The binder covered a largely hydrophobic surface of the target, formed by aromatic side chains on its helices and an adjoining loop with exposed backbone, with acidic residues at the edges. The target was zinc finger BED domain-containing protein 5-like from Diabrotica undecimpunctata, possibly a single domain of it, and the binder was a 70-residue helical minibinder. All structures and binding outcomes here were computed, and none was measured.

Target sequence: MKSTKKVMSSFTGSTKKSVEASFLVSLKIAKSGKAHTIGEELLLPAAKDMVTCMLGEASAKMLELISLSNNTVQRRIDSMASNVENKVINHVKSSDFFSIQLDESTDVTNYAQLMIYVRYIHENKTIKEDYLFCEPLSTRTTADEIFNKLDEFFAENGLDWMNCVGFCSDALEL

Starting binder, the first lead: NLKKVFKKILKTAKEVFKEGLPESEFIKKMSEKVKEILKESDLSEEEAEIILEYMNPITFLMWYLYYRNQ

This is the structural model for those sequences.
Amino acid sequence: MKSTKKVMSSFTGSTKKSVEASFLVSLKIAKSGKAHTIGEELLLPAAKDMVTCMLGEASAKMLELISLSNNTVQRRIDSMASNVENKVINHVKSSDFFSIQLDESTDVTNYAQLMIYVRYIHENKTIKEDYLFCEPLSTRTTADEIFNKLDEFFAENGLDWMNCVGFCSDALEL
Amino acid sequence: NLKKVFKKILKTAKEVFKEGLPESEFIKKMSEKVKEILKESDLSEEEAEIILEYMNPITFLMWYLYYRNQ
Repeated sequence: MKSTKKVMSSFTGSTKKSVEASFLVSLKIAKSGKAHTIGEELLLPAAKDMVTCMLGEASAKMLELISLSNNTVQRRIDSMASNVENKVINHVKSSDFFSIQLDESTDVTNYAQLMIYVRYIHENKTIKEDYLFCEPLSTRTTADEIFNKLDEFFAENGLDWMNCVGFCSDALEL
Repeated sequence: NLKKVFKKILKTAKEVFKEGLPESEFIKKMSEKVKEILKESDLSEEEAEIILEYMNPITFLMWYLYYRNQ
């Protein structure tokens, strides 16, 4: 058995849980390509109905703590992208060297995705690994196209190719 | 020591690119040069293995493409 046995039913506080749920739902909306407005218009009402039927009105009322308003979802999506990119970039820039890990994800319902991670080599030889970004892939994606996406990302974020110690590609390279 | 060896490898990549080799020959020559640099280095076997993990054909291909597009 693995980490999926982690039960989200242990509350550390309903406010913390409601914020976490809002971010998780916002991320699903962003990945689906659906309008940010479906959180308020569809997802929260639907979830409340399902919880009412299965667990009762009191449990469904707790879902009202989850903000999925149009403005909240929009801001969370923008914040997640900005916060992740800024934090990771600052770590990479403060390191002497970094490496790039390239992984390919193939999904039967979606286009293939190129997943890009960064690994740091600290002076004390501690290795850290963080997600950077992903890009849609076609079956005809070439090394030149991958290079161009990386070069654009490096240029936009002030990363220096001369600090990149190398590239790794794992078994997820389908 | 690790930093010095890596910087030498990067400098070598620039020098090998200036030889005007085709992509596949660049990759082959870089592989040979990295082995030479590691043999002449003061690196421990652990440190050399770390560098070798990153000094693979994908890395050399990306460096080739970088210099080609300068």

At the outset, binder helix 1 lay against target D96, F97, M162 and V165. The end of helix 3, the following loop and the start of helix 4 ran along target V165 to C168, and the rest of helix 4 covered A143, D144, F147 and W161.

The first mutant combined K3A in helix 1 with Y66E in helix 4, and the predicted outcome was a large loss. Binder K3 had formed a salt bridge with target D96, while Y66 had rested on F147, W161 and M162. The mutant could not be placed reliably, so its contacts were unknown. Losing the charge pair or bringing a carboxylate to a hydrophobic patch could each have been costly.

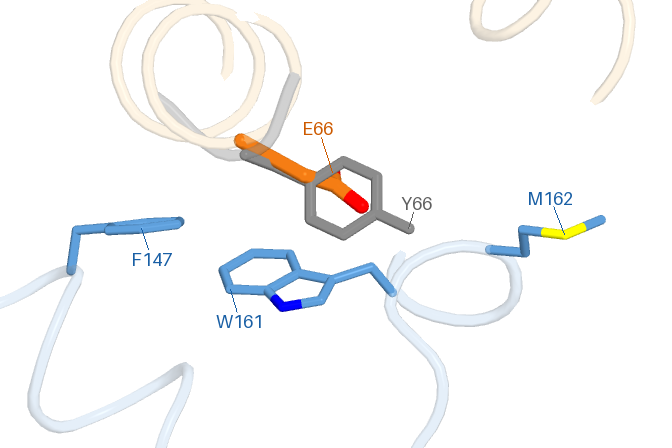
Y66E beside target F147, W161 and M162, with the old side chain gray, the new one orange and target residues blue. The close-ups each come from a single predicted structure, whose polar contacts are dashed; the discussion ignores those that don't recur across predictions.

After L10F in helix 1 and I58L in helix 4, predicted affinity was higher. Binder L10 had reached only target M162, whereas F10 also met W161. I58 had grazed F167 and S169, and L58 settled against F167. Although Y66 lost touch with M162, closer hydrophobic packing at either site plausibly explained the gain. Both replacements entered the current lead.

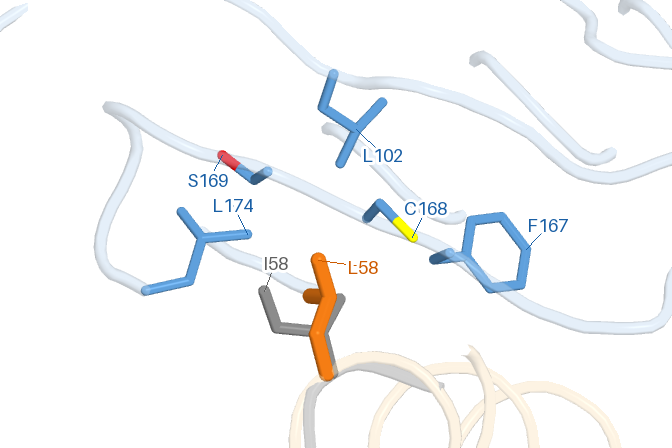
I58L among target L102, F167, C168, S169 and L174.

With N56D in the loop and Y66K, binding would probably have been severely compromised. Binder N56 had hydrogen-bonded to the backbone of target F167, which D56 only brushed, perhaps because aspartate lacks the amide's hydrogen donor. K66 still lay against F147 and W161. Binder Y54 also lost its hydrogen bonds to target S99 and R119 and its contact with C168.

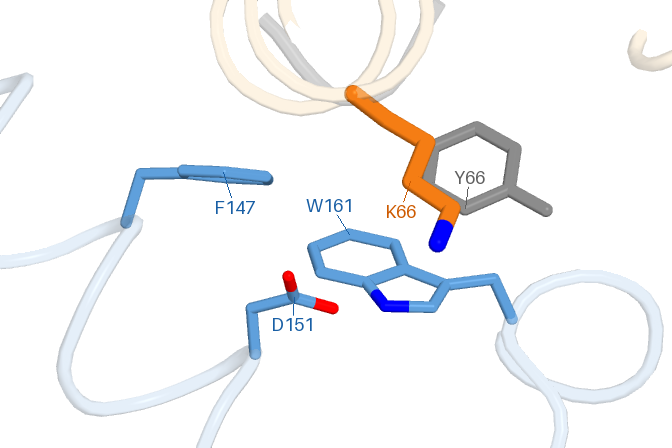
Y66K near target F147, D151 and W161.

Under M55Q in the loop and W63Y in helix 4, modelled binding was improved. Both old side chains had only skimmed the target. Binder Q55 now hydrogen-bonded to the backbone of target V165, and Y63 to that of C164, although Y54 gave up its bond to S99. The exposed backbone seemed to suit well-placed polar groups. Both replacements were carried forward.

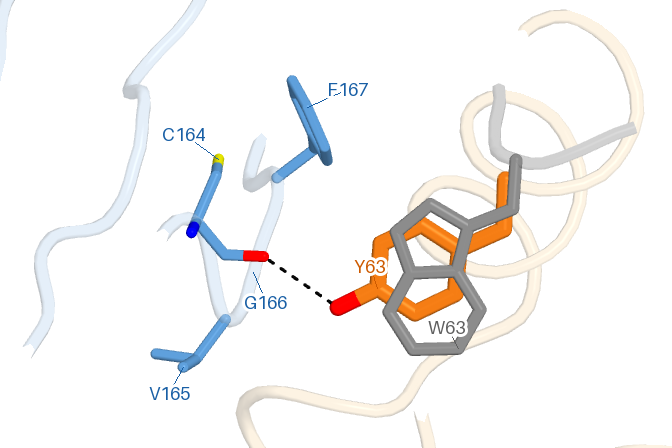
W63Y alongside target C164, V165, G166 and F167.

The mutant with N56V and R68N, the latter in helix 4, was predicted to bind far less strongly than the current lead. Valine could not reproduce the hydrogen bond from binder N56 to target F167, and the short, neutral N68 lost the salt bridge that R68 had made with D144. Either loss might have dominated.

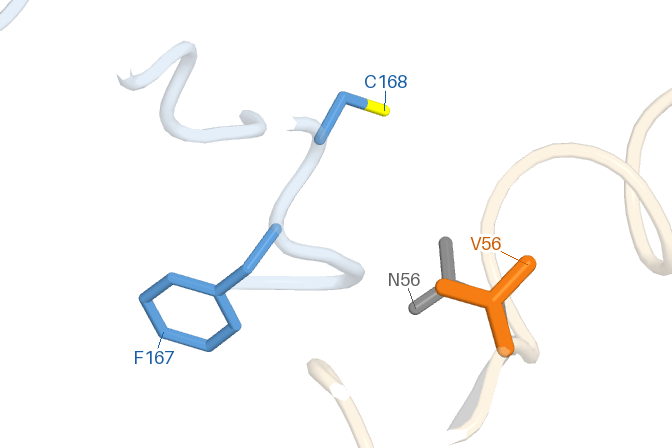
N56V next to target F167 and C168.

Built from the current lead, the E46N and E49S mutant was computed to be neither stronger nor weaker. These helix 3 positions had no lasting contact with the target before or after, which probably explained why their charges were dispensable. The lead stayed unchanged.

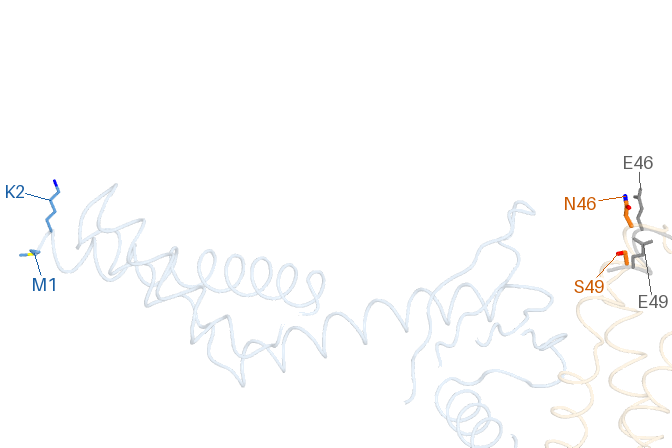
E46N and E49S, shown with target M1 and K2.

For F10Y with N56D, the predicted outcome against the current lead was a large loss. Binder Y10 kept target M162 but not W161, and D56 merely grazed F167 and S169. The missing backbone hydrogen bond was a recurring suspect, though the tyrosine could also have contributed.

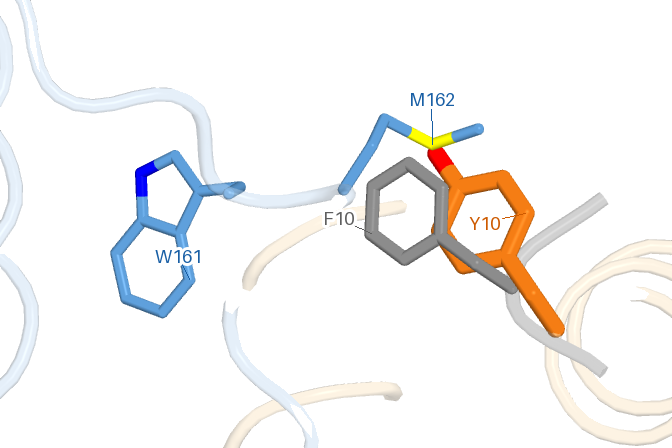
F10Y beside target W161 and M162.

After T59H and L65A in helix 4, computed affinity was much lower. Binder H59 traded threonine's hydrogen bond to the target F167 backbone for one to C164, and Y63 lost its own bond there, suggesting that the bulkier ring displaced it. A65 retained only F147, where leucine had also covered A143 and D144. A new contact between binder M62 and A143 evidently did not compensate.

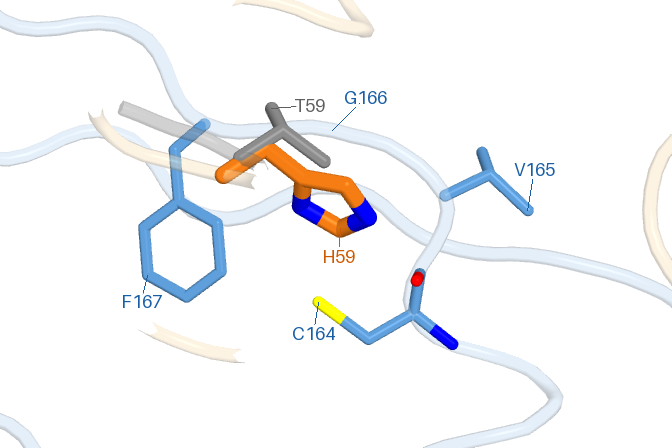
T59H along target C164, V165, G166 and F167.

With M62H and Y66N in helix 4, binding would probably have been badly compromised. Binder M62 had lain against target F147 and F167, and Y66 against F147 and W161. No dependable placement emerged for the mutant, but polar side chains seemed poor partners for this aromatic cluster.

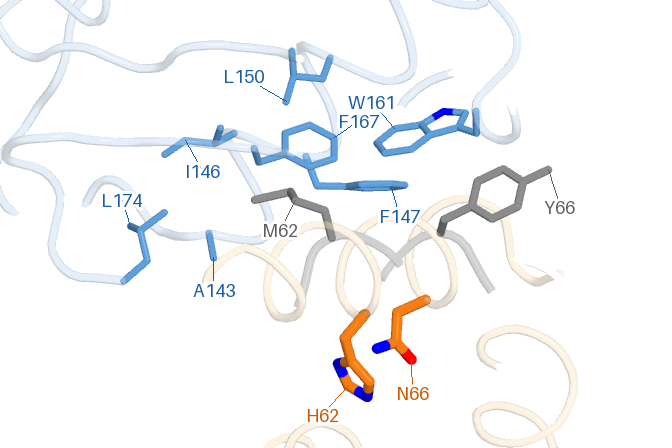
M62H and Y66N laid onto the earlier design's pose, near target F147, W161 and F167.

Under F10Y and Y66R, predicted binding was impaired. Binder Y10 kept both target W161 and M162 this time, and R66 kept F147 and W161 while adding a salt bridge to D151. The contacts alone did not explain the decline, though both replacements made hydrophobic sites more polar.

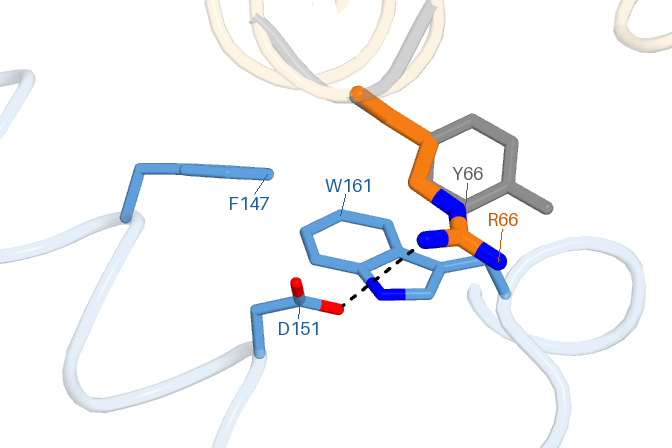
Y66R with target F147, D151 and W161.

The F10W and E49R mutant seemed, in the model, to bind less strongly than the current lead. Binder W10 met target W161 and M162 as phenylalanine had, and position 49 remained out of contact. Binder Y63 lost its hydrogen bond to C164, possibly because the larger indole disturbed that corner.

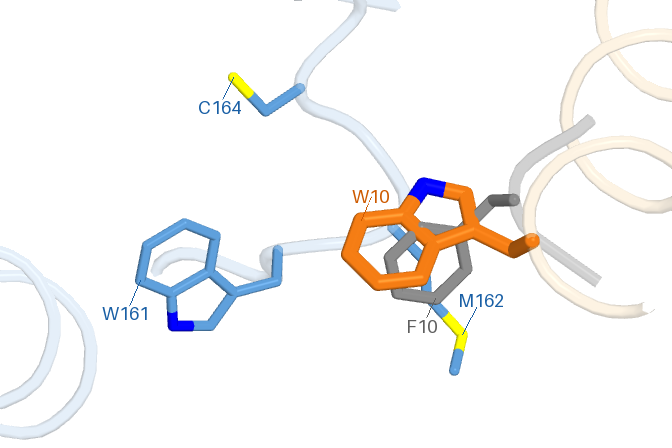
F10W near target W161, M162 and C164.

Derived from the current lead, the K3E and L58V mutant was the weaker predicted binder. Binder E3 still touched target F97 but put a negative charge beside D96, replacing attraction with likely repulsion. The shorter V58 left F167 for L174, which binder L61 also picked up.

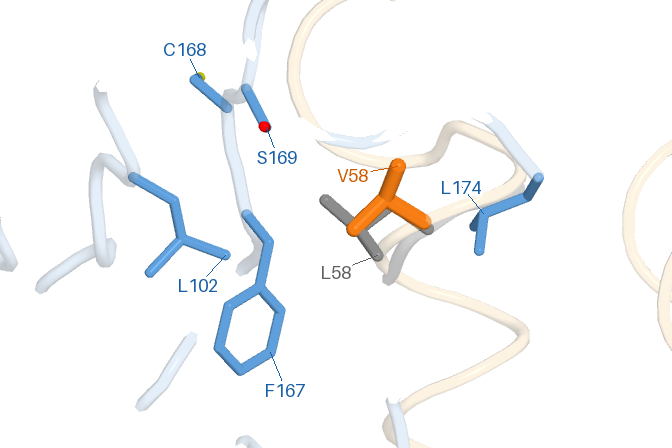
L58V among target L102, F167, C168, S169 and L174.

The computed outcome for E46Y with Y66W was a loss. Position 46 stayed clear of the target, and binder W66 covered target F147 and W161 as tyrosine had. Binder F10 lost W161, however, hinting that the bigger ring interfered with their shared packing.

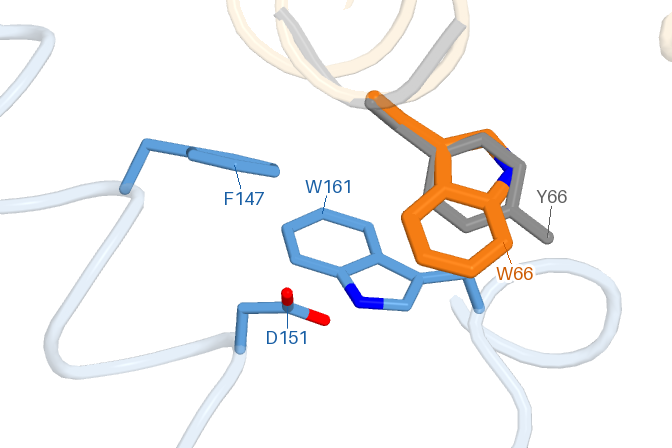
Y66W with target F147, D151 and W161.

After F10N and Y66F, predicted affinity was far lower. Binder N10 exchanged hydrophobic contact with target W161 and M162 for a hydrogen bond to the M162 backbone, and Y63 lost its bond to C164. F66 kept F147 and W161 and added M162, so the missing ring at position 10 was the likelier cause, though it was not tested alone.

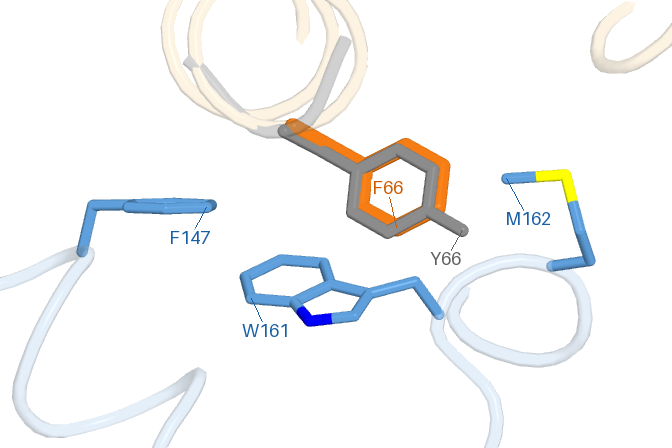
Y66F against target F147, W161 and M162.

With K3Q and L65E, binding would probably have been compromised. Binder Q3 replaced the salt bridge to target D96 with a hydrogen bond to its backbone. E65 kept leucine's neighbors but brought a like charge close to D144, presumably an unfavorable pairing. Elsewhere, binder K11 gained target M162 and M62 gained A143, while F6 lost F97 and Y63 lost its bond to C164.

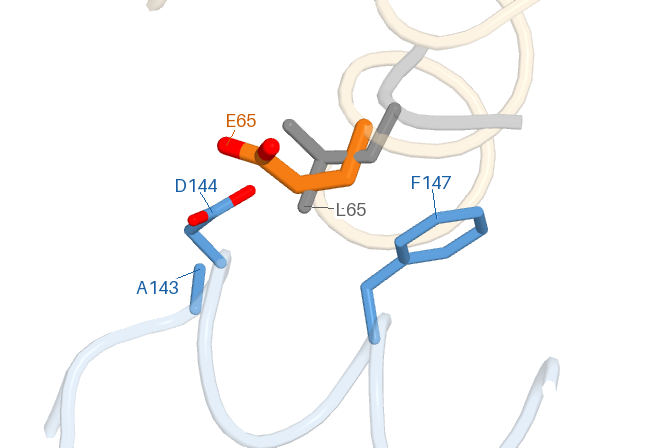
L65E beside target A143, D144 and F147.

Under K3F and Q55I, modelled binding was greatly impaired. Binder F3 still lay against target D96 and F97 but could form no salt bridge, and I55 only brushed V165, without glutamine's backbone hydrogen bond. Hydrophobic bulk appeared to be a poor substitute for these polar interactions.

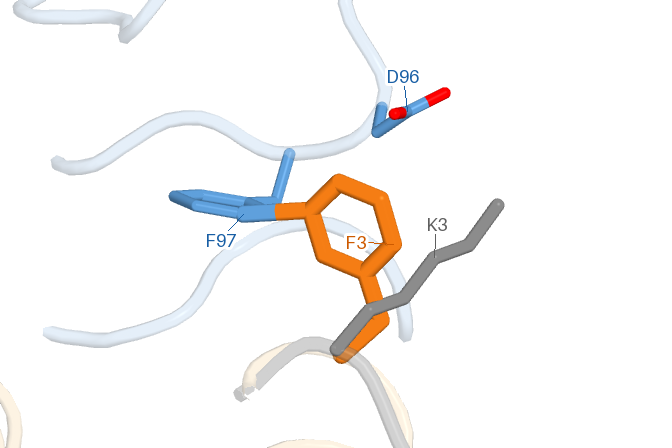
K3F next to target D96 and F97.

The E46A and E49D mutant was predicted to bind about as strongly as the current lead, which was retained. Once again, neither position engaged the target before or after replacement, consistent with both lying outside the interface.

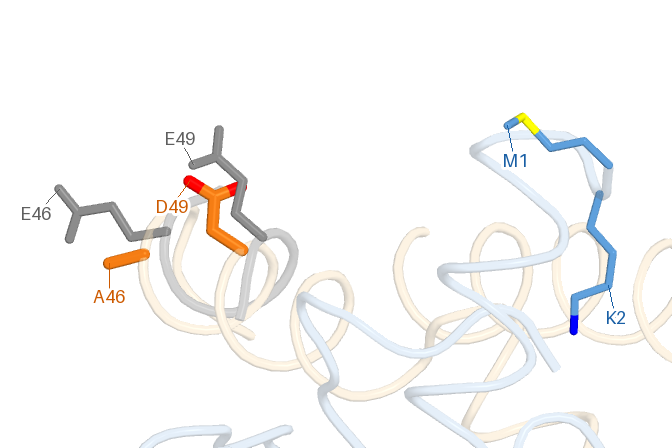
E46A and E49D, shown with target M1 and K2.

Made from the current lead, the mutant with I50E and Y54W in helix 3 was computed to be neither stronger nor weaker. Position 50 stayed off the target. Binder W54 kept target S99 and G166, lost V165 and reached R119, F167 and C168, while L58 also gained C168. The broader contact brought no evident benefit, and neither replacement was kept.

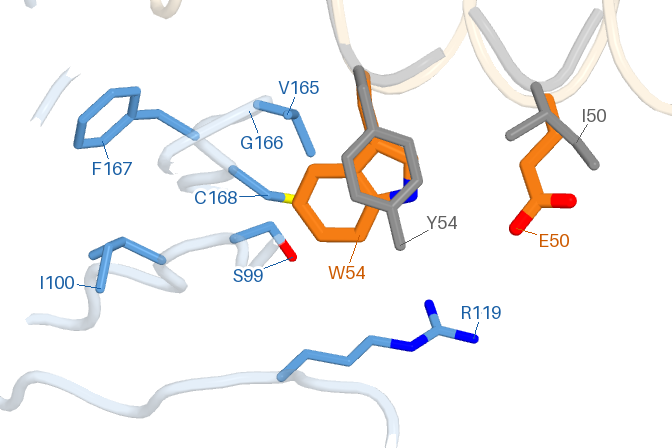
Y54W and I50E, shown with target S99, R119 and V165 to C168.

The best design overall carried L10F, M55Q, I58L and W63Y. It was predicted to bind far better than the starting binder, with a confidently modelled interface.

Final sequence: NLKKVFKKIFKTAKEVFKEGLPESEFIKKMSEKVKEILKESDLSEEEAEIILEYQNPLTFLMYYLYYRNQ

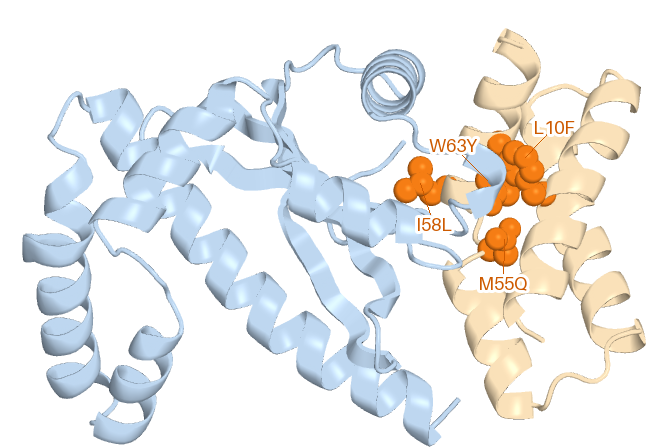
The final complex, with the target pale blue, the binder pale orange and side chains that differ from the start as orange spheres.

Because replacements came in pairs, preferences at single positions remained inferences. The predictions favored hydrophobic side chains of fitting size over target F147, W161, M162 and F167, namely binder F10, L58, M62, L65 and Y66. Along the exposed backbone from target C164 to F167, they favored hydrogen bonds from binder Q55, N56, T59 and Y63. At the acidic edges they favored positive charge, with binder K3 facing target D96 and R68 facing D144.

Position 54 accommodated either tyrosine or tryptophan, and positions 46, 49 and 50 offered little to gain. The predictions argued against acidic side chains at 3 or 65, polar or oversized replacements at 10 and 66, a polar residue at 62, and any replacement that gave up the hydrogen bonds to the target's loop backbone.